A proline in the C-terminal strand of aspartate racemase from Escherichia coli marked the centre of this binding site. The starting design, a 63-residue minibinder, surrounded it with side chains from one strand and two helices.

Target sequence: MRDYMHKLEDAGAECIVIPCNTAHYWFKELKDACHIDILSIVETTINEVRACGKTRIGLLATNATLYMGLYQKGIESLGFTCVSPDADGQKKVMESIYSLKAGNIAHAQKLMNEQAEILFSRGAEILVLGCTEIPVILAQAVKEQTSRYIDSTASLVRAGIKWYENRVGKHYLLTPIII

Starting binder sequence: NPDYPFILVIKPRKKPISRKRFKKNLEESLDFLKRLADSEEEITYEEAQKAIEEFNKKWEKEN

Here is the predicted structure of the unmutated complex.
């Protein structure tokens, strides 16, 4: 990993965007080991959570994302409370996501909106949407009450645009790669 | 579930790019990588690399 990062730096890379949890374990070591800026989807989301003015944070995400625990740990490290579905609720979150992928949009919306409301009823003040499908399923709710939701992908996009805007007079292209 | 480390690399370019085009580049690249990572089909490293190369070529032709 370190040798690859040096190759990227030598090739002119100035920033790396990490859109998934796969490389998060190296995030701190990599940030200290090279001159390349690193934007992590989890870290950028937690930065917006820190700034949101709320301390009871709901989390809607896939089983895989919850298993990794990065959002939960990040929220709790701020001294905030993470509110996530119980086991039965999480099964419905996954069914909602699968229903969207299968084209059953109405069913997906019903299930996900119900789980969002359960988290709010349990004291969540704002919900982190930690999966790409969830903002799509909740699009109407998010549009009506934007301040009640933090979309992790949107947080990463905002951080990337801010990074770009802080480099006055320079122009950049970003490209996906597989390491 | 392939656990390949997909990332976006940001490099300088000589040609000017608007904020709107950079935002589009970022959003489309993130969407592409998320779909590739969340694919139900198992893909090989070589298949993932080819998909990425095709995405990059298409983006460069349009910009």
């Amino acid at each position: 990993m370190r040798d690859y990062m040096h190759k990227l730096e030598d090739a002119g890379a100035e920033c790396i965007v990490i859109p998934c949890n796969t490389a998060h374990y190296w995030f701190k070591e990599l940030k200290d080991a090279c001159h390349i800026d690193i934007l992590s989807i989890v870290e950028t989301t937690i930065n917006e959570v820190r700034a949101c003015g709320k301390t009871r944070i709901g989390l809607l995400a896939t089983n895989a994302t919850l298993y990794m625990g990065l959002y939960q740990k990040g929220i709790e490290s701020l001294g905030f409370t993470c509110v996530s579905p119980d086991a039965d609720g999480q099964k419905k979150v996954m069914e909602s996501i699968y229903s969207l992928k299968a084209g059953n949009i109405a069913h997906a919306q019903k299930l996900m909106n119900e789980q969002a409301e359960i988290l709010f009823s349990r004291g969540a003040e704002i919900l982190v949407l930690g999966c790409t499908e969830i903002p799509v399923i909740l699009a109407q709710a998010v549009k009506e009450q934007t301040s009640r939701y933090i979309d992790s992908t949107a947080s990463l996009v905002r951080a990337g645009i801010k990074w770009y805007e802080n480099r006055v007079g320079k122009h950049y292209l970003l490209t996906p790669i597989i390491i | 579930n392939p656990d390949y480390p997909f990332i976006l690399v940001i490099k300088p370019r000589k040609k000017p790019i608007s904020r709107k085009r950079f935002k589009k580049n970022l959003e489309e690249s993130l969407d592409f990588l998320k779909r590739l990572a969340d694919s139900e089909e198992e893909i090989t490293y070589e298949e993932a690399q080819k998909a990425i190369e095709e995405f990059n070529k298409k983006w460069e032709k349009e910009n």

All structures and outcomes were computed, and none rests on a binding measurement. Each variant carried mutations in the binder and was compared with the baseline, the best design up to that point.

## Variant 1: V9A and F55Y

V9, in the binder's strand, packed against target L8, A13 and I177, while F55 in the second helix touched target P176. The pair was predicted to be damaging. Y55 still met P176, but A9 kept only its backbone hydrogen bond to target T175. Alanine was probably too short to reach the surrounding nonpolar groups.

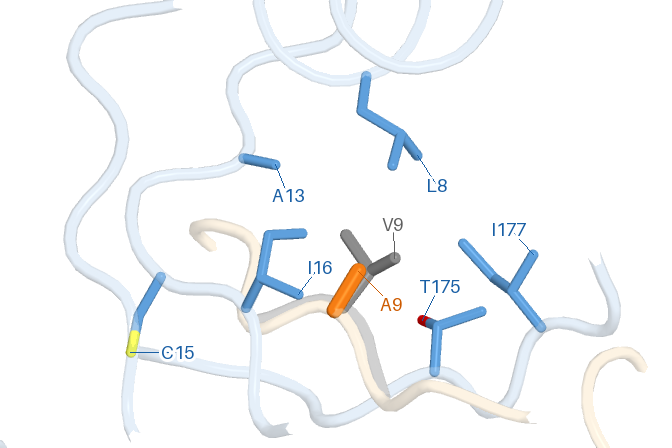
V9A near target L8, A13 and I177, with the old side chain gray, the new one orange and target residues blue. Only one of the repeated predictions is pictured each time, with dashes for its possible hydrogen bonds; only those that persist from model to model count as bonds in the text.

## Variant 2: L8I and R13M

The binder's L8 lay against target V17, L174 and P176, and its loop residue R13 against target H171, Y172 and L173. These mutations were predicted to be tolerated, and the baseline stayed unchanged. I8 lost only P176, and M13 reproduced the arginine's contacts, suggesting that this loop position did not depend on charge.

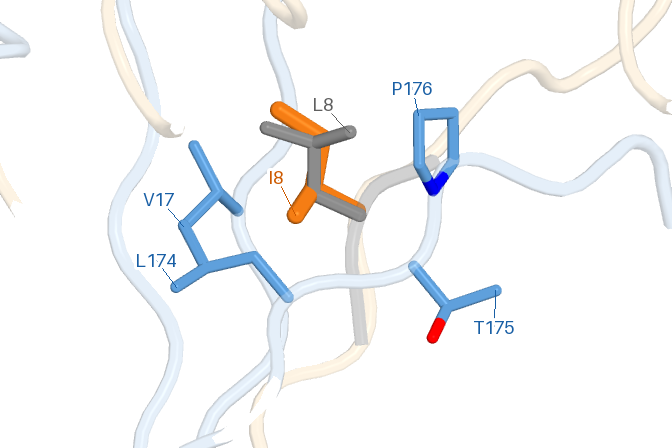
L8I beside target V17, L174 and P176.

## Variant 3: F22V and N56Y

F22, in the first helix, packed against target Y164, Y172 and L174. N56 touched target T175 and P176, hydrogen bonding to the proline's backbone. Predicted binding was much weaker. V22 reached only Y164, while Y56 lost the hydrogen bond and added contact with L174. Removing a ring from an aromatic pocket may have been costly, although the bulky tyrosine could also have contributed.

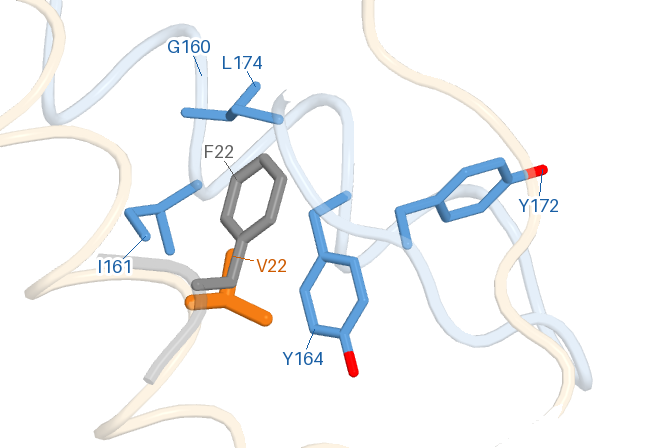
F22V among target Y164, Y172 and L174.

## Variant 4: L8I and K34Q

L8I was again placed beside target V17, L174 and P176, now with a mutation of K34, which only grazed target P19 and T132. The calculation favored this variant, and it became the baseline. Q34 packed against both residues and hydrogen bonded to target T153 and the P19 backbone. Since L8I had appeared in a neutral pair, this well-placed amide was the likelier source of the gain, though it was never tested alone.

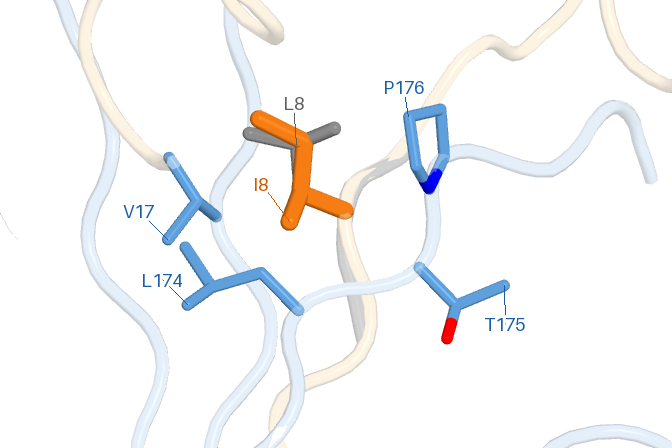
L8I with target V17, L174, T175 and P176.

## Variant 5: R19Y, D38E and Y45I

Binder R19 formed a salt bridge with target E165. D38 hydrogen bonded to target K101 and T132, near the like-charged E133, and Y45 packed on the target's terminal I178 and I179, bonding to the latter's backbone. The combination was predicted to be severely damaging, and the binder shifted. Y19 lost the salt bridge, E38 lost the K101 bond while staying near E133, and I45 made no stable contact. Any of these losses could have mattered.

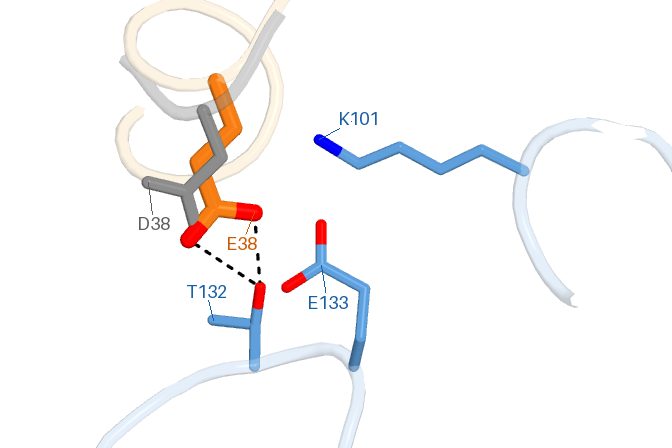
D38E near target K101, T132 and E133.

## Variant 6: K23N and E27K

In the first helix, K23 rested on target V157 and I161, and E27 on V157. The calculation strongly disfavored the pair. N23 retained only I161, K27 scarcely reached V157, and the binder moved. The carbon stems of the original charged residues may have helped cover this hydrophobic patch, though the altered charges offered another explanation.

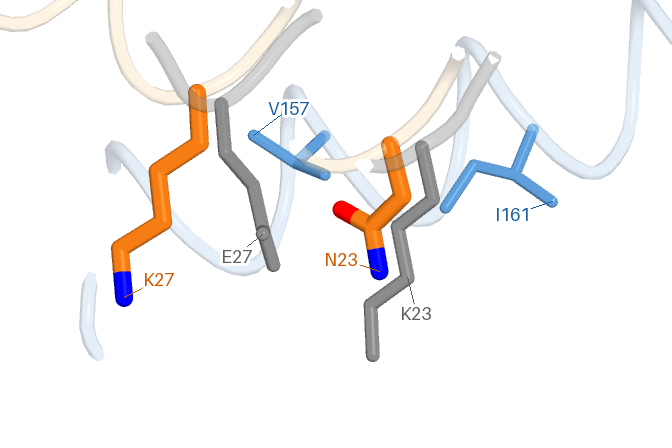
K23N and E27K opposite target V157 and I161.

## Variant 7: P5L and E27V

P5, in the binder's N-terminal loop, touched target W26 and I179, while E27 touched target V157. Predicted binding was essentially unchanged, so neither mutation was kept. L5 added contacts with target A23 and L30, to no evident benefit. V27 preserved the V157 contact, consistent with packing mattering more than negative charge there.

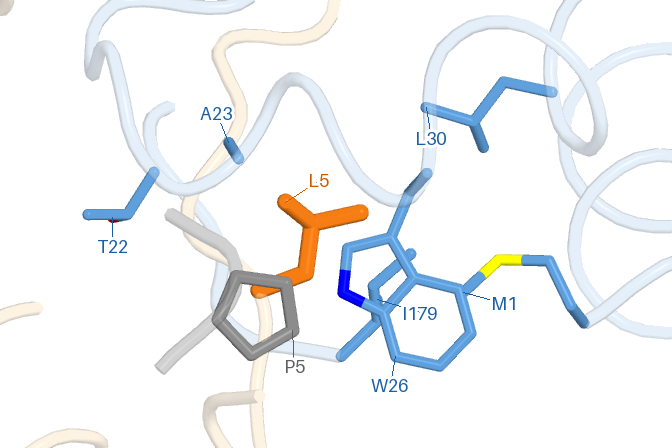
P5L near target A23, W26, L30 and I179.

## Variant 8: I10W and L30Y

Strand residue I10 made backbone hydrogen bonds with target E14 and C15 and packed against C15, W163, Y172 and L174. Binder L30 met target P19, T153 and L156. Predicted binding was far weaker, with the binder displaced. W10 lost both backbone bonds, and Y30 moved from P19 and T153 toward target V17 and V157. One or both rings were probably too large for these spaces.

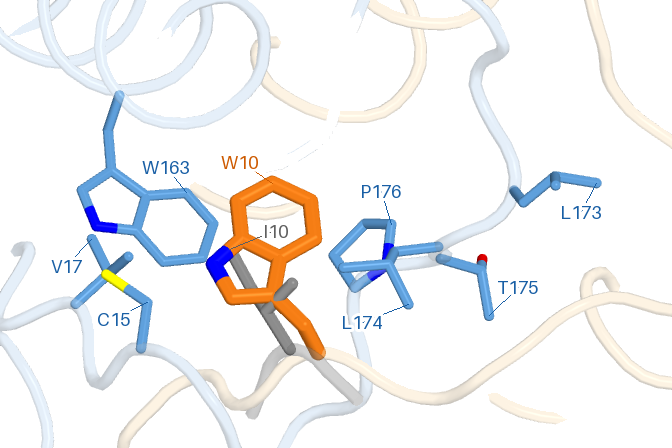
I10W among target C15, W163, L174 and P176.

## Variant 9: D3N and P5E

Binder D3 touched target T22, and P5 lay against target W26 and I179. The calculation showed no real preference, and the baseline was retained. N3 left T22, while E5 hydrogen bonded to it and kept the backbone bond to I179. With both leucine and glutamate accepted at position 5, this loop appeared permissive.

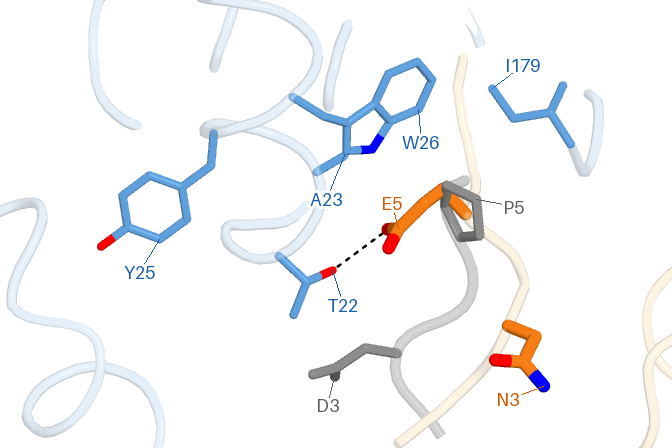
P5E and D3N near target T22, A23, W26 and I179.

## Variant 10: F6Y and F22N

Binder F6 packed on target I178, and F22 sat among target I161, Y164, Y172 and L174. The calculation disfavored this variant. Y6 kept its contact. N22 hydrogen bonded to Y164 and the Y172 backbone but lost I161 and L174. As with valine, a smaller side chain probably left the pocket underfilled, and polar bonds did not appear to compensate.

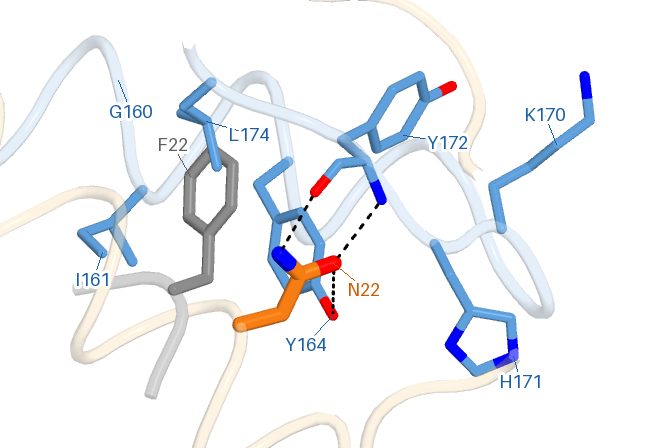
F22N among target I161, Y164, Y172 and L174.

## Variant 11: V9A and E40K

V9 packed against target L8, A13 and I177, and the binder's loop residue E40 against target Y98 and K101. Predicted binding was weaker. A9 again lost its side-chain contacts, and K40 had no stable partner, perhaps being repelled by K101. This second setback with V9A supported a role for valine without isolating it.

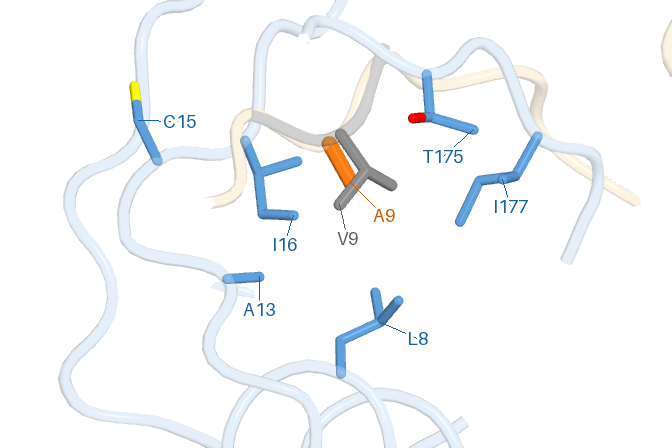
V9A beside target L8, A13, T175 and I177.

## Variant 12: I17Q, N25H and N56I

Binder I17 touched target Y164 and H171, bonding to both through its backbone. N25 only brushed target L174, and N56 hydrogen bonded to the backbone of target P176. Together the mutations were predicted to be advantageous, and all three entered the baseline. Q17 gave up packing on Y164 but added a hydrogen bond to the backbone of target Y172. H25 packed on L174 and bonded to its backbone, while I56 traded its hydrogen bond for packing on P176. The set plausibly complemented the target strand better, but individual contributions were unresolved.

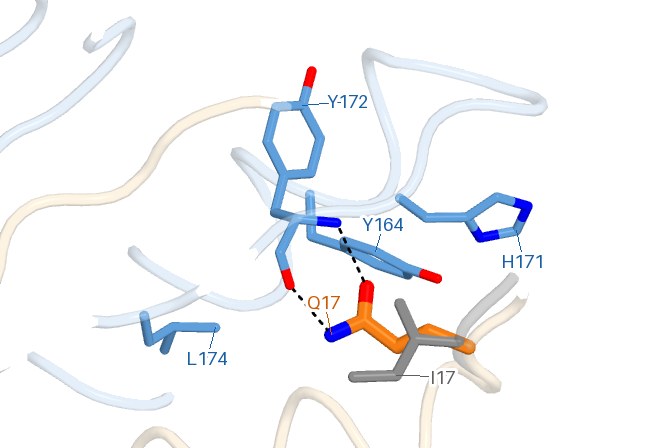
I17Q near target Y164, H171 and Y172.

## Variant 13: D3N, K11F and A48L

Binder D3 and A48 made only marginal contact with target T22 and I178, respectively, and K11 paired through its backbone with target L173. The set was predicted to be damaging. N3 remained marginal, F11 gained target A11, G12 and A13, and L48 packed on I178. These gains did not explain the outcome, although the added bulk may have disturbed neighbors: binder Y45 lost its hydrogen bond to I178.

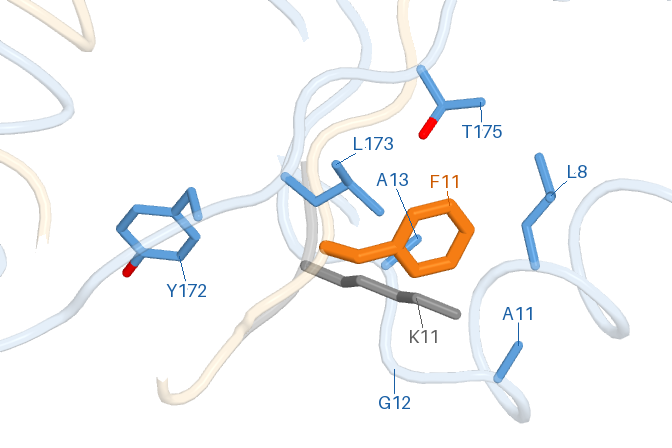
K11F near target A11, G12, A13 and L173.

## Variant 14: L26G and Y45W

Binder L26 packed among target V17, V157, G160 and L174, while Y45 hydrogen bonded to the backbone of target I178 and I179. The variant was heavily disfavored by the calculation. Its placement was too uncertain for contacts to be assigned. Glycine would be expected to leave a cavity and loosen the helix, and tryptophan lacks the tyrosine hydroxyl, so either could have been responsible.

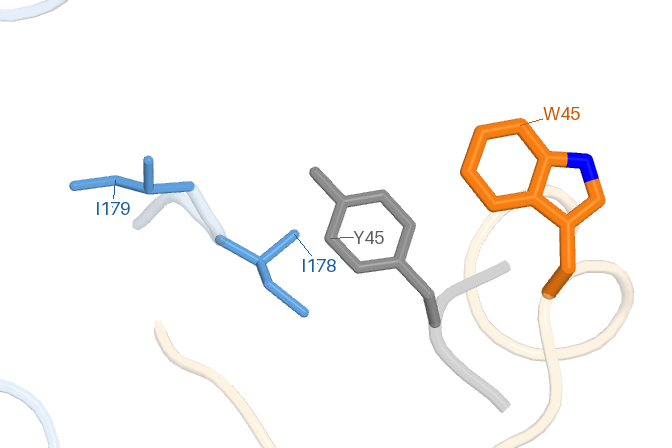
Y45W near target I178 and I179, with the variant superimposed on the earlier design's pose.

## Variant 15: H25R and S29V

H25 packed on target L174 and bonded to its backbone, while S29 lay at the edge of target P176. Predicted binding was weaker. V29 gained packing on P176, but R25 lost the hydrogen bond and nearly all contact with L174. The compact histidine ring probably suited this space better than a long, charged chain.

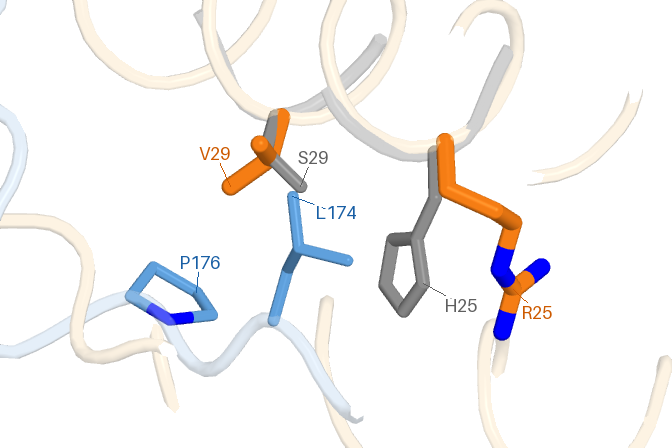
H25R and S29V beside target L174 and P176.

## Variant 16: I8F and S29A

Binder I8 packed on target V17 and L174, and S29 lightly touched target P176. The pair was predicted to be highly damaging. F8 additionally reached P176, while A29 made no stable contact. Elsewhere, binder L26 lost target V17, and Y45 lost both hydrogen bonds to the target's terminus. A ring may have crowded a space that accepted leucine or isoleucine, though S29A could not be excluded.

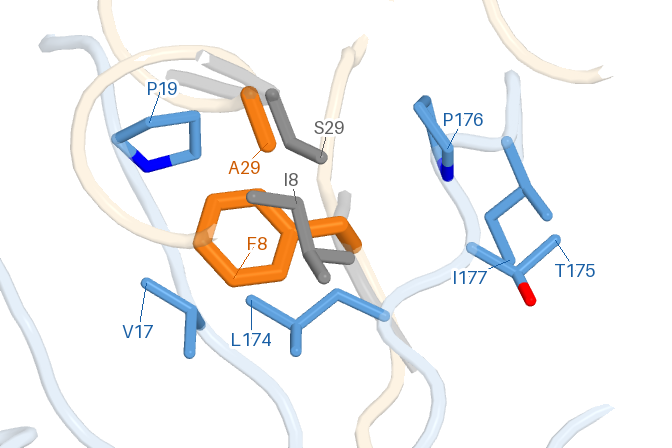
I8F and S29A near target V17, L174 and P176.

## Final design and site preferences

Variant 12 was the best design overall, carrying L8I, K34Q, I17Q, N25H and N56I. It had a confidently modelled interface and stronger predicted binding than the starting design.

Final binder sequence: NPDYPFIIVIKPRKKPQSRKRFKKHLEESLDFLQRLADSEEEITYEEAQKAIEEFIKKWEKEN

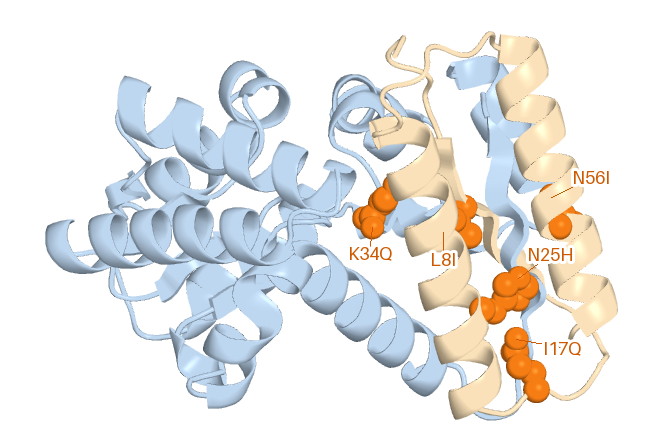
The final complex, with the target pale blue, the binder pale orange and side chains differing from the start as orange spheres.

The predictions favored a binder strand paired with target E14, C15 and V17 and with the C-terminal strand, carrying medium-sized aliphatic side chains at binder positions 8, 9 and 10. On the first helix, they favored phenylalanine at 22 against target Y164, Y172 and L174, leucines at 26 and 30, and side chains at 23 and 27 able to cover target V157.

Around this core, the favored design placed Q17 and H25 at the backbone of target Y172 and L174, Q34 at target P19 and T153, and I56 on target P176. It retained binder R19 opposite target E165 and Y45 at the target's terminus. Binder positions 5 and 13 appeared flexible.

Because mutations were tested in groups, the cautions were also inferences. The predictions disfavored designs that shrank binder residues 9, 22 or 26, put aromatic rings at 8, 10 or 30, or replaced H25 or Y45. Additional contacts alone did not reliably strengthen predicted binding.